# Mutating a nanobody against a helical surface of MmeI

The binder covered a helical surface of the type IIL restriction-modification enzyme MmeI, where an exposed phenylalanine lay among glutamates and other polar side chains. The binder was a nanobody (VHH) of 113 residues, numbered here sequentially along its chain, as is the target.

Target sequence: MFFQHTSALTKSELEELSNLAFEILSIRENDSSKSLADLYSKATMPNDLRNAHIKLDKYVDSIYQKKSQKQINSDECRLSILSFLYNKMSIEG

Starting nanobody: QVQLQESGGGLVQAGGSLRLSCAASGNSRYINALGWYRQAPGKEREFVAAISRKGNTLYADSVKGRFTISRDNAKNTVYLQMNSLKPEDTAVYYCASPSRDYWGQGTQVTVSS

Backbone model:
């Protein structure tokens, strides 16, 4: 039941989200000695991982601003972004 | 702290092939995923392909099946094999991180009809 969620985003937006997610995933795989819990702990999160997340968050914010100006339903937009990122960034234990 | 140098561009006829190289140097801690981006005159930069340190790949739809990205971690070098080239592939090709924090100087690819 995710057809509407992906249709709320343009191809360009999906491509940029894909790029930003790919960088985060690539950084997470670089340090095999750290668990996901360590990587996302406030005390031990690497700076490059934090910066990659900030870039993604800023881009997501820009999508919300753009869609709000076009009066696209904000819940539909949020679900489309979350659904897409979930598929790209599934957690591995 | 990371330097990227592209090579392998040139003039090729439509249907031909080229192989681009991107040599990365500097602090290896900052060398993660690398990708290829291209810009034709008067157009915005366009994503082409990216590869992670472990070899996971991402491709733009426009190049799937024609281009192959690969990586030699011992040489810190990323390659783009471009087959079945079309005039619309004409652009300056840049090596960059996926977030575009680091860019190379670019290499010109020109595909003649």
């Amino acid at each position: 039941m995710f057809f509407q969620h992906t249709s709320a985003l343009t191809k360009s937006e999906l491509e940029e989200l894909s790029n930003l997610a790919f960088e985060i995933l690539s950084i997470r795989e670089n340090d095999s000695s750290k668990s996901l819990a360590d990587l996302y702990s406030k005390a031990t999160m690497p700076n490059d991982l934090r910066n990659a997340h900030i870039k993604l968050d800023k881009y997501v914010d820009s999508i919300y601003q753009k869609k709000s100006q076009k009066q696209i339903n904000s819940d539909e937009c949020r679900l489309s972004i979350l659904s897409f990122l979930y598929n790209k960034m599934s957690i591995e234990g | 702290q990371v330097q990227l140098q592209e090579s392998g561009g040139g003039l090729v006829q439509a249907g031909g092939s080229l192989r681009l190289s991107c040599a990365a140097s500097g602090n290896s801690r900052y060398i993660n995923a690398l990708g290829w981006y291209r810009q034709a005159p008067g157009k915005e930069r366009e994503f082409v392909a990216a590869i992670s340190r472990k070899g996971n790949t991402l491709y733009a739809d426009s190049v799937k099946g024609r281009f192959t990205i690969s990586r030699d971690n011992a040489k810190n070098t990323v390659y783009l094999q471009m087959n079945s080239l079309k005039p619309e592939d004409t652009a300056v090709y840049y090596c960059a991180s996926p977030s575009r924090d680091y860019w190379g100087q670019g290499t010109q690819v020109t595909v003649s009809s």

All structures and all effects on binding described here were computed predictions, and none was measured.

In the starting model, nanobody residues A33 in CDR1 and A50, S52 and L58 in CDR2 surrounded target F22. To one side, CDR1 and CDR2 reached target E29 and N30. To the other, framework residues Y37 and F47 met target N19, while CDR3 formed salt bridges from R100 to target E16 and from D101 to target K55. Each step mutated the current lead, the best nanobody so far, and was judged against it.

## The loops around target F22 and E29

Step 1 was N32K + K54H. In CDR1, N32 had hydrogen-bonded to target N30, and in CDR2, K54 had rested against target E29 and bonded to it through the backbone. Following these mutations, the complex was predicted to be less stable, and the starting design remained the lead. K32 and H54 still touched the same partners but without the hydrogen bonds, and Y37 and S99 lost theirs to target N19 and E23. Weaker polar anchoring probably contributed.

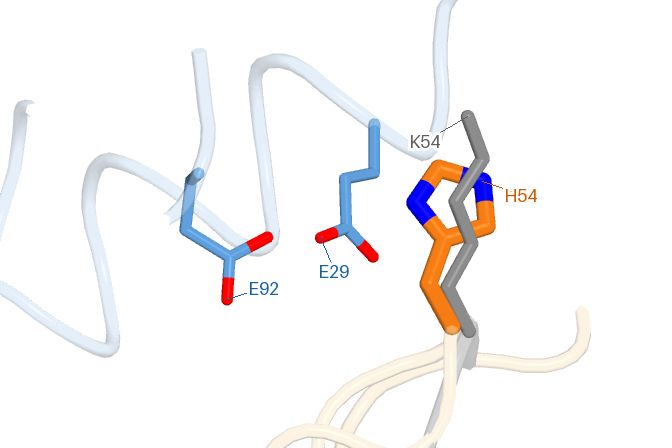
K54H near target E29 and E92, with the old binder laid onto the new pose; in the close-ups the old side chain is gray, the new one orange and target residues blue. Here and below, any dashes link polar atoms that lie close in one sampled model; the text follows the consensus of the predictions, so the two can differ.

Step 2 was A33T + T57I. A33 had sat against target F22, which T57 in CDR2 only grazed. For this pair, predicted binding was far lower, and it was dropped. The nanobody could no longer be placed reliably on the target. A branched threonine may have crowded the phenylalanine ring, although T57->I could also have been responsible.

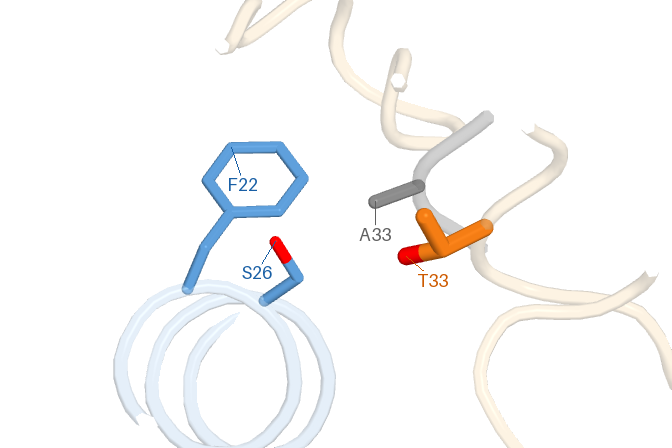
A33T beside target F22 and S26.

Step 3 was S52Y + R53Q, both in CDR2. S52 had touched target F22 and hydrogen-bonded to target E29, while R53 had only brushed target E29 and N30. The probable effect was a large impairment, so the lead stood. No dependable binding mode emerged. Serine can form a hydrogen bond in very little space, and a tyrosine ring plausibly did not fit there.

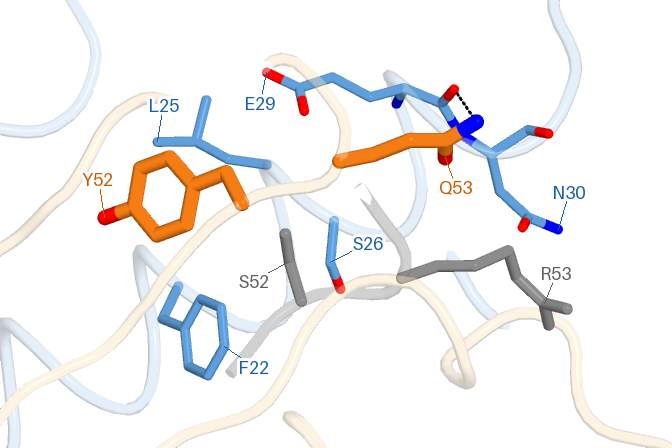
S52Y and R53Q near target F22, L25, S26, E29 and N30.

Step 4, S52F + R100Y, replaced the same serine along with the CDR3 arginine that had paired with target E16. Versus the current lead, the variant was predicted to bind far worse and was discarded. Its position on the target was uncertain. Phenylalanine brought bulk without a hydroxyl for target E29, and tyrosine removed a positive charge, so either mutation could have done harm.

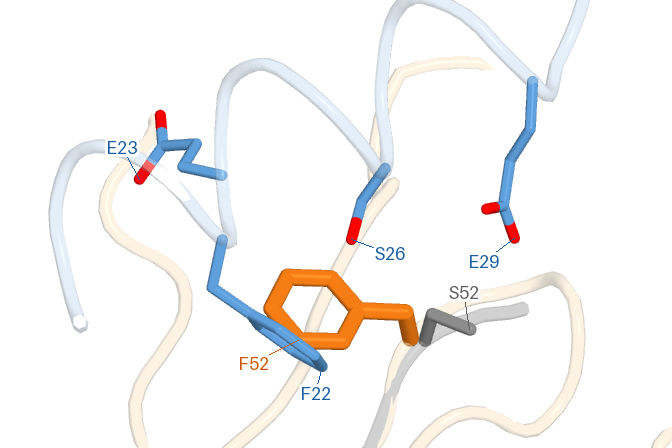
S52F near target F22, E23, S26 and E29, with the variant laid onto the earlier design's pose.

Step 5, A33W + I51V, changed the alanine against target F22 and a CDR2 isoleucine that scarcely reached that ring. With these mutations, predicted affinity fell steeply, and neither was kept. Again the model gave no trustworthy placement. Both enlargements of A33 had now fared badly, suggesting little room there, though each came with a second mutation.

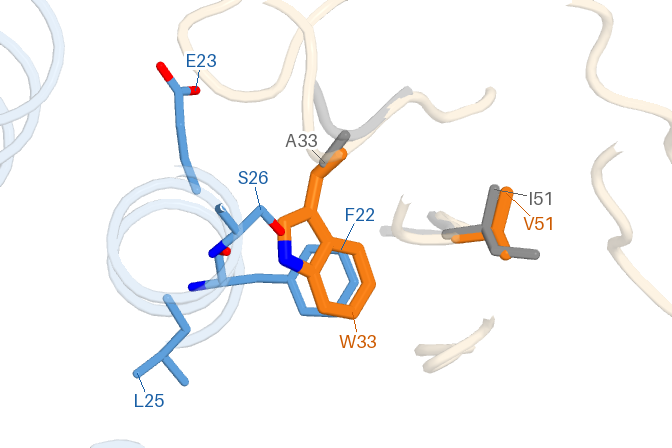
A33W and I51V near target F22, E23, L25 and S26, with the variant laid onto the earlier design's pose.

## CDR3 and the margins of the F22 patch

Step 6 was S99N + R100G in CDR3. S99 had hydrogen-bonded to target E23 and K55, and R100 had formed the salt bridge to target E16. Following this change, the modelled complex was about equally stable, and the lead was unchanged. N99 lay against target E23 and made a backbone hydrogen bond to target K55, while G100 had no lasting partner. D101 was also no longer close to the like charge of target E23, a relief that may have offset the missing salt bridge.

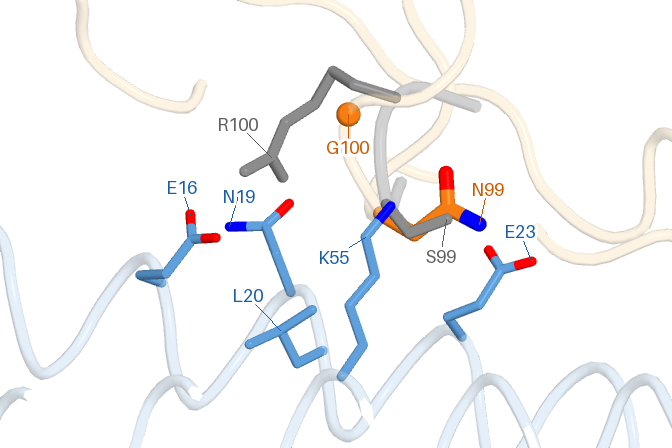
S99N and R100G near target E16, N19, L20, E23 and K55.

Step 7, I51V + R100T, shortened the isoleucine at the fringe of target F22 and replaced the partner of target E16. For this variant, computed binding was lower, and it was set aside. V51 remained marginal and T100 made no consistent contact. N32 gained contacts, including a hydrogen bond to target D48, but S52 lost its bond to target E29 and S99 let go of target K55. Since step 6 had tolerated losing the salt bridge, these wider losses may have mattered too.

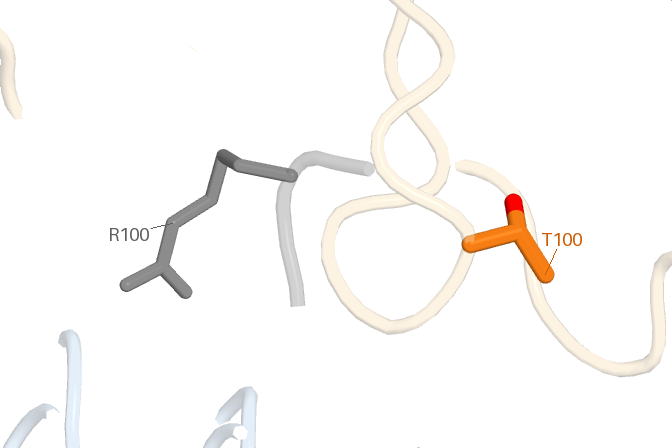
R100T, with the old binder laid onto the new pose and no target residue close enough to be drawn.

Step 8 was N32E + L58V. N32 had bonded to target N30, and L58 had covered target S18 and F22. The result was a probable impairment, and the pair was not kept. E32 hardly reached target N30, V58 kept F22 but lost S18, and S99 lost hydrogen bonds to target E23 and K55. An acid probably suited the neighborhood of target D48 poorly, and valine may have been too short.

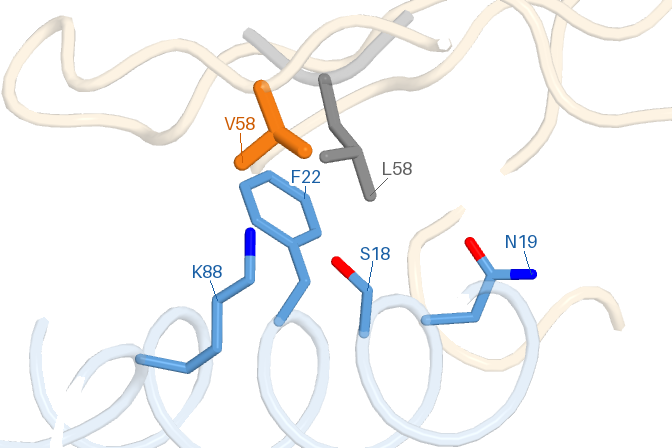
L58V near target S18, N19, F22 and K88.

Step 9 made S52Y alone, at the serine between target F22 and E29. Versus the current lead, it was predicted to bind far worse and was rejected. No reliable complex was obtained. This mutation was therefore enough to account for step 3, and it supported the inference that position 52 had no room for a ring.

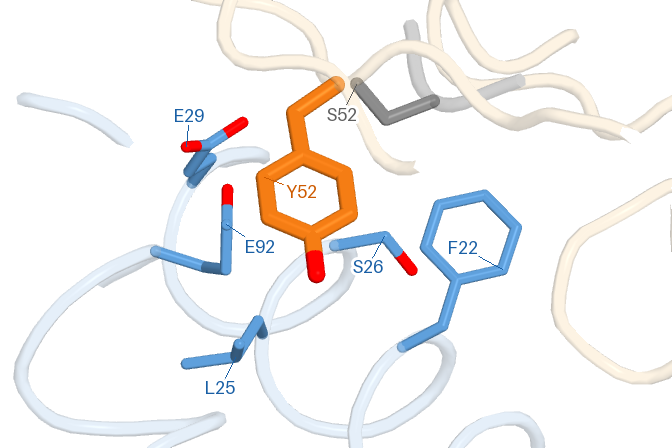
S52Y near target F22, L25, S26, E29 and E92.

Step 10 was R29H + I51L. Nanobody R29 in CDR1 had only skimmed target D48, as I51 had target F22. With this pair, predicted affinity fell sharply, and the lead stayed as it was. The model could not settle on a placement. Such faint contacts did not explain the loss, which may instead have reflected altered loop shape.

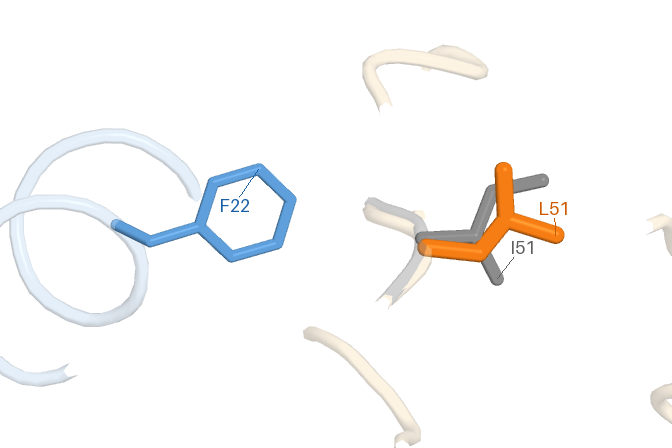
I51L near target F22.

## The edge around target N30

Step 11 was N32V + R53S. N32 had hydrogen-bonded to target N30, while R53 had been marginal to target E29 and N30. Following these mutations, the complex was predicted to be less stable, and they were dropped. V32 lay against target S26, I27 and N30, and S53 hydrogen-bonded to target N30, but S99 lost its hold on target K55. The added local contact apparently did not make up for what was given up.

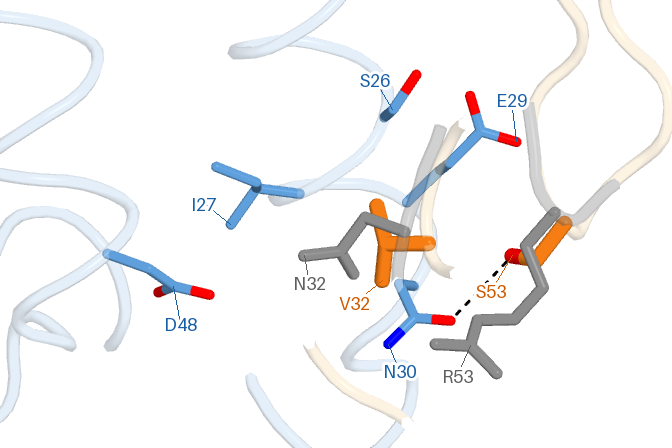
N32V and R53S near target S26, I27, E29, N30 and D48.

Step 12 made N32Y alone, again replacing the asparagine bonded to target N30. For this mutation, predicted binding was higher, and the variant became the current lead. Y32 spread across target S26, I27, N30 and D48 and hydrogen-bonded to D48. Tyrosine probably suited this partly nonpolar edge by combining a broad ring with a polar tip, which lysine, glutamate and valine could not offer.

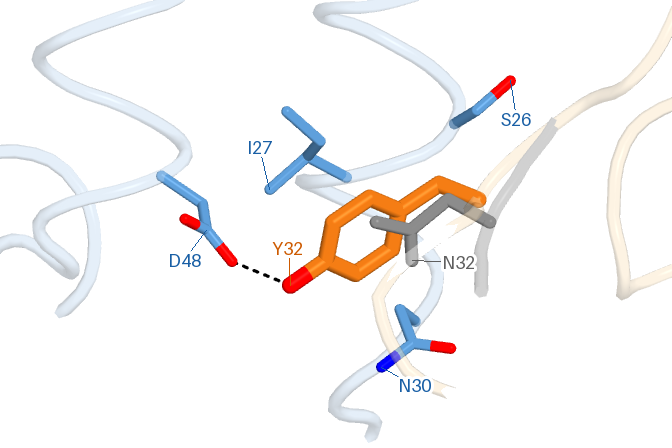
N32Y near target S26, I27, N30 and D48.

## CDR2 and its neighbors

Step 13 was S52K + R53T. In the new lead, S52 still touched target F22 and bonded to target E29, and R53 hydrogen-bonded to target N30. The outcome was a probable large impairment, and neither mutation was kept. K52 formed a salt bridge with target E29, but T53 had no stable contact, N56 lost its bond to target E29, and Y37 and P98 no longer pressed against target N19. As with the rings tried there, a large residue at 52 may have disturbed the fit, despite its complementary charge.

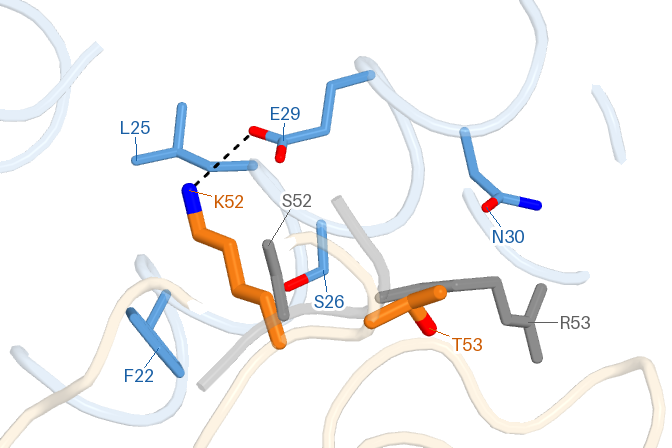
S52K and R53T near target F22, L25, S26, E29 and N30.

Step 14, N56H, replaced a CDR2 asparagine that hydrogen-bonded to target E29. Versus the current lead, the variant was predicted to bind about equally well and was not adopted. H56 kept the bond, while P98 lost contact with target N19. Histidine seemed simply to take over the role of asparagine.

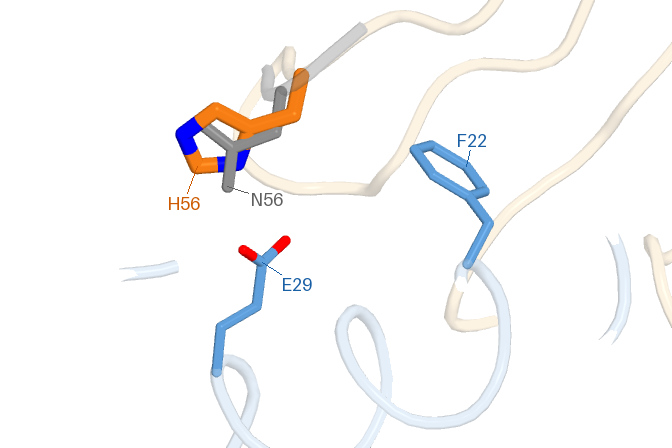
N56H near target F22 and E29.

Step 15, L58F, enlarged the leucine lying over target S18 and F22. With this mutation, predicted affinity fell, and leucine was retained. F58 kept both contacts and added target N19, so lost contacts did not explain the result. Together with the valine in step 8, it suggested that leucine's size and shape fitted this spot better.

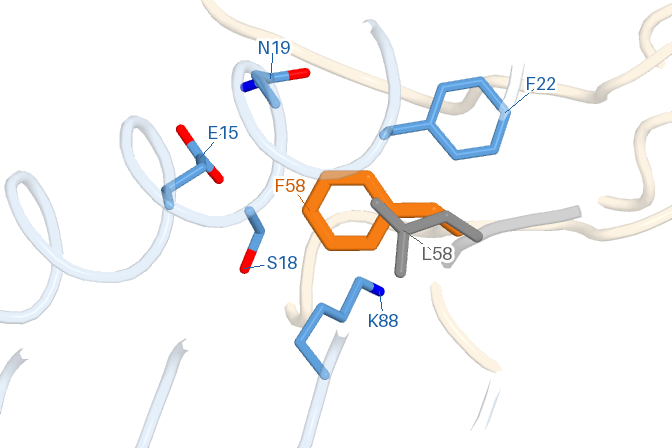
L58F near target E15, S18, N19, F22 and K88.

Step 16 was A50V + R53K. A50 had touched target F22, and R53 had bonded to target N30. Following this pair of mutations, the modelled complex was about as stable as before, and the lead stood. V50 stayed on target F22, which N56 now also touched, while K53 was nearly out of reach of target N30 and F47 lost target E15. Position 50 appeared to accept modest extra bulk, though small gains and losses could have cancelled.

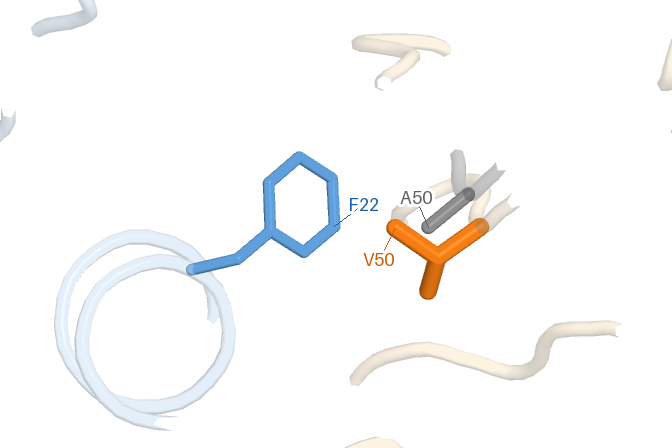
A50V beside target F22.

## Target E29 and the CDR3 contacts

Step 17, N56R + R100Y, replaced the asparagine bonded to target E29 and the arginine paired with target E16. For this variant, predicted binding was roughly steady, and it was not carried forward. R56 formed a salt bridge with target E29, lay along target F22 and L25, and bonded to the backbone of target E92. Y100 hydrogen-bonded to target N19 in place of the former salt bridge. A gain at one position may have masked a loss at the other.

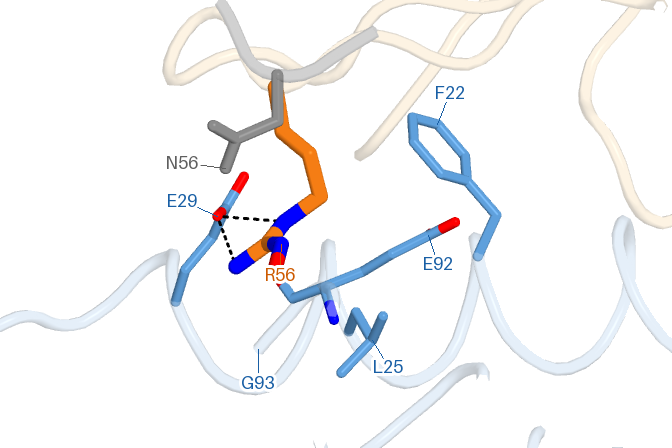
N56R near target F22, L25, E29, E92 and G93.

Step 18 was N56R + S99N. N56 had bonded to target E29, while S99 in this lead had bonded to target E23 and touched target K55. This was a probable improvement, and both mutations entered the current lead. R56 again paired with target E29 and contacted target F22, L25 and E92. N99 rested on target E23 with a backbone hydrogen bond to target K55, and framework E46 gained a salt bridge to target K11. Arginine plausibly suited 56 because its long stem could cover nonpolar surface while its charge met the glutamate. Neither mutation was tested alone, so the credit could not be divided. Each had been neutral alongside a replacement of R100, which hinted that keeping that arginine helped.

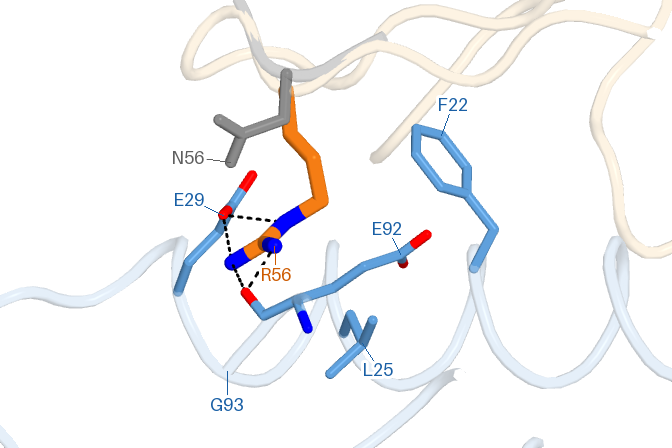
N56R near target F22, L25, E29, E92 and G93.

## CDR1 and target D48

Step 19, Y32N, restored the original asparagine where tyrosine had covered target S26, I27, N30 and D48 and bonded to D48. Versus the current lead, the variant was predicted to bind far worse, and Y32 was kept. N32 made only its hydrogen bond to target N30. E46 also lost its salt bridge to target K11, and Y37 and S52 lost close contact with target N19 and F22, respectively. The tyrosine thus appeared to steady the interface well beyond its own site.

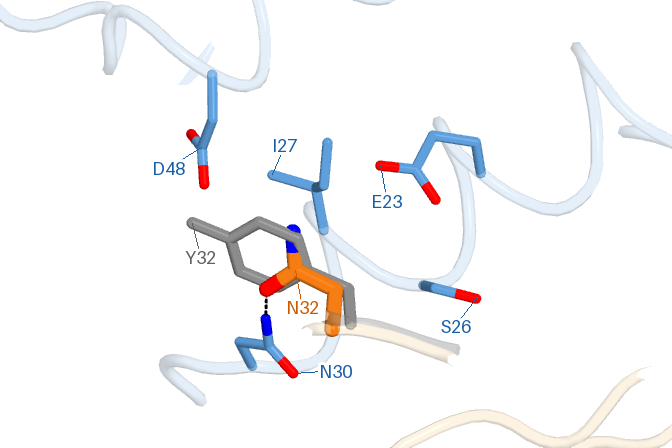
Y32N near target E23, S26, I27, N30 and D48.

## What the target surface favored

The best design was that of step 18, carrying N32Y + N56R + S99N. It was predicted to bind far better than the starting nanobody, with a confidently modelled interface.

Final nanobody: QVQLQESGGGLVQAGGSLRLSCAASGNSRYIYALGWYRQAPGKEREFVAAISRKGRTLYADSVKGRFTISRDNAKNTVYLQMNSLKPEDTAVYYCASPNRDYWGQGTQVTVSS

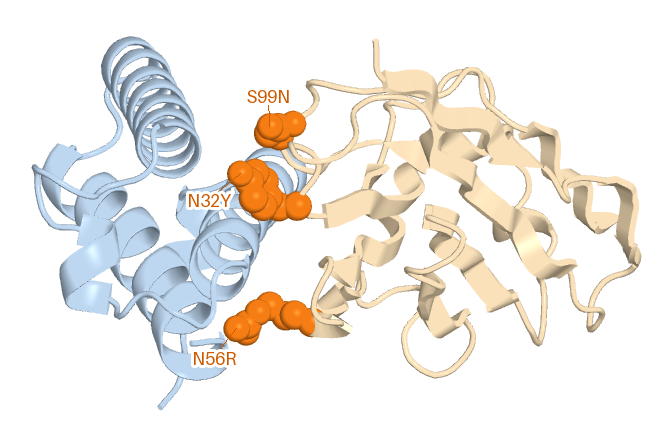
The whole final complex, with the target pale blue, the binder pale orange and the side chains that differ from the start shown as orange spheres.

The predictions favored a close fit around target F22, made of small residues at nanobody positions 33 and 52 and leucine at 58, with alanine or possibly valine at 50. Serine at 52 also supplied a hydrogen bond to target E29. At the edges they favored larger side chains with polar ends. The best-supported was tyrosine at 32, spanning target S26, I27, N30 and D48. Arginine at 56, reaching over target F22 and L25 to E29, was favored together with asparagine at 99, next to target E23 and K55.

The favored design also kept Y37, F47 and P98 against target N19, R53 and K54 by target N30, and complementary charges from E46, R100 and D101 to target K11, E16 and K55. Of these, R100 seemed useful but not indispensable, and most of the others were never varied.

The predictions argued against aromatic or long side chains at 52 and against phenylalanine at 58. Less firmly, because the mutations came in pairs, they disfavored enlarging A33, shortening L58, altering I51, and placing a charge or valine at 32. Added contacts, even a salt bridge, did not ensure better predicted binding when the fit around target F22 was disturbed.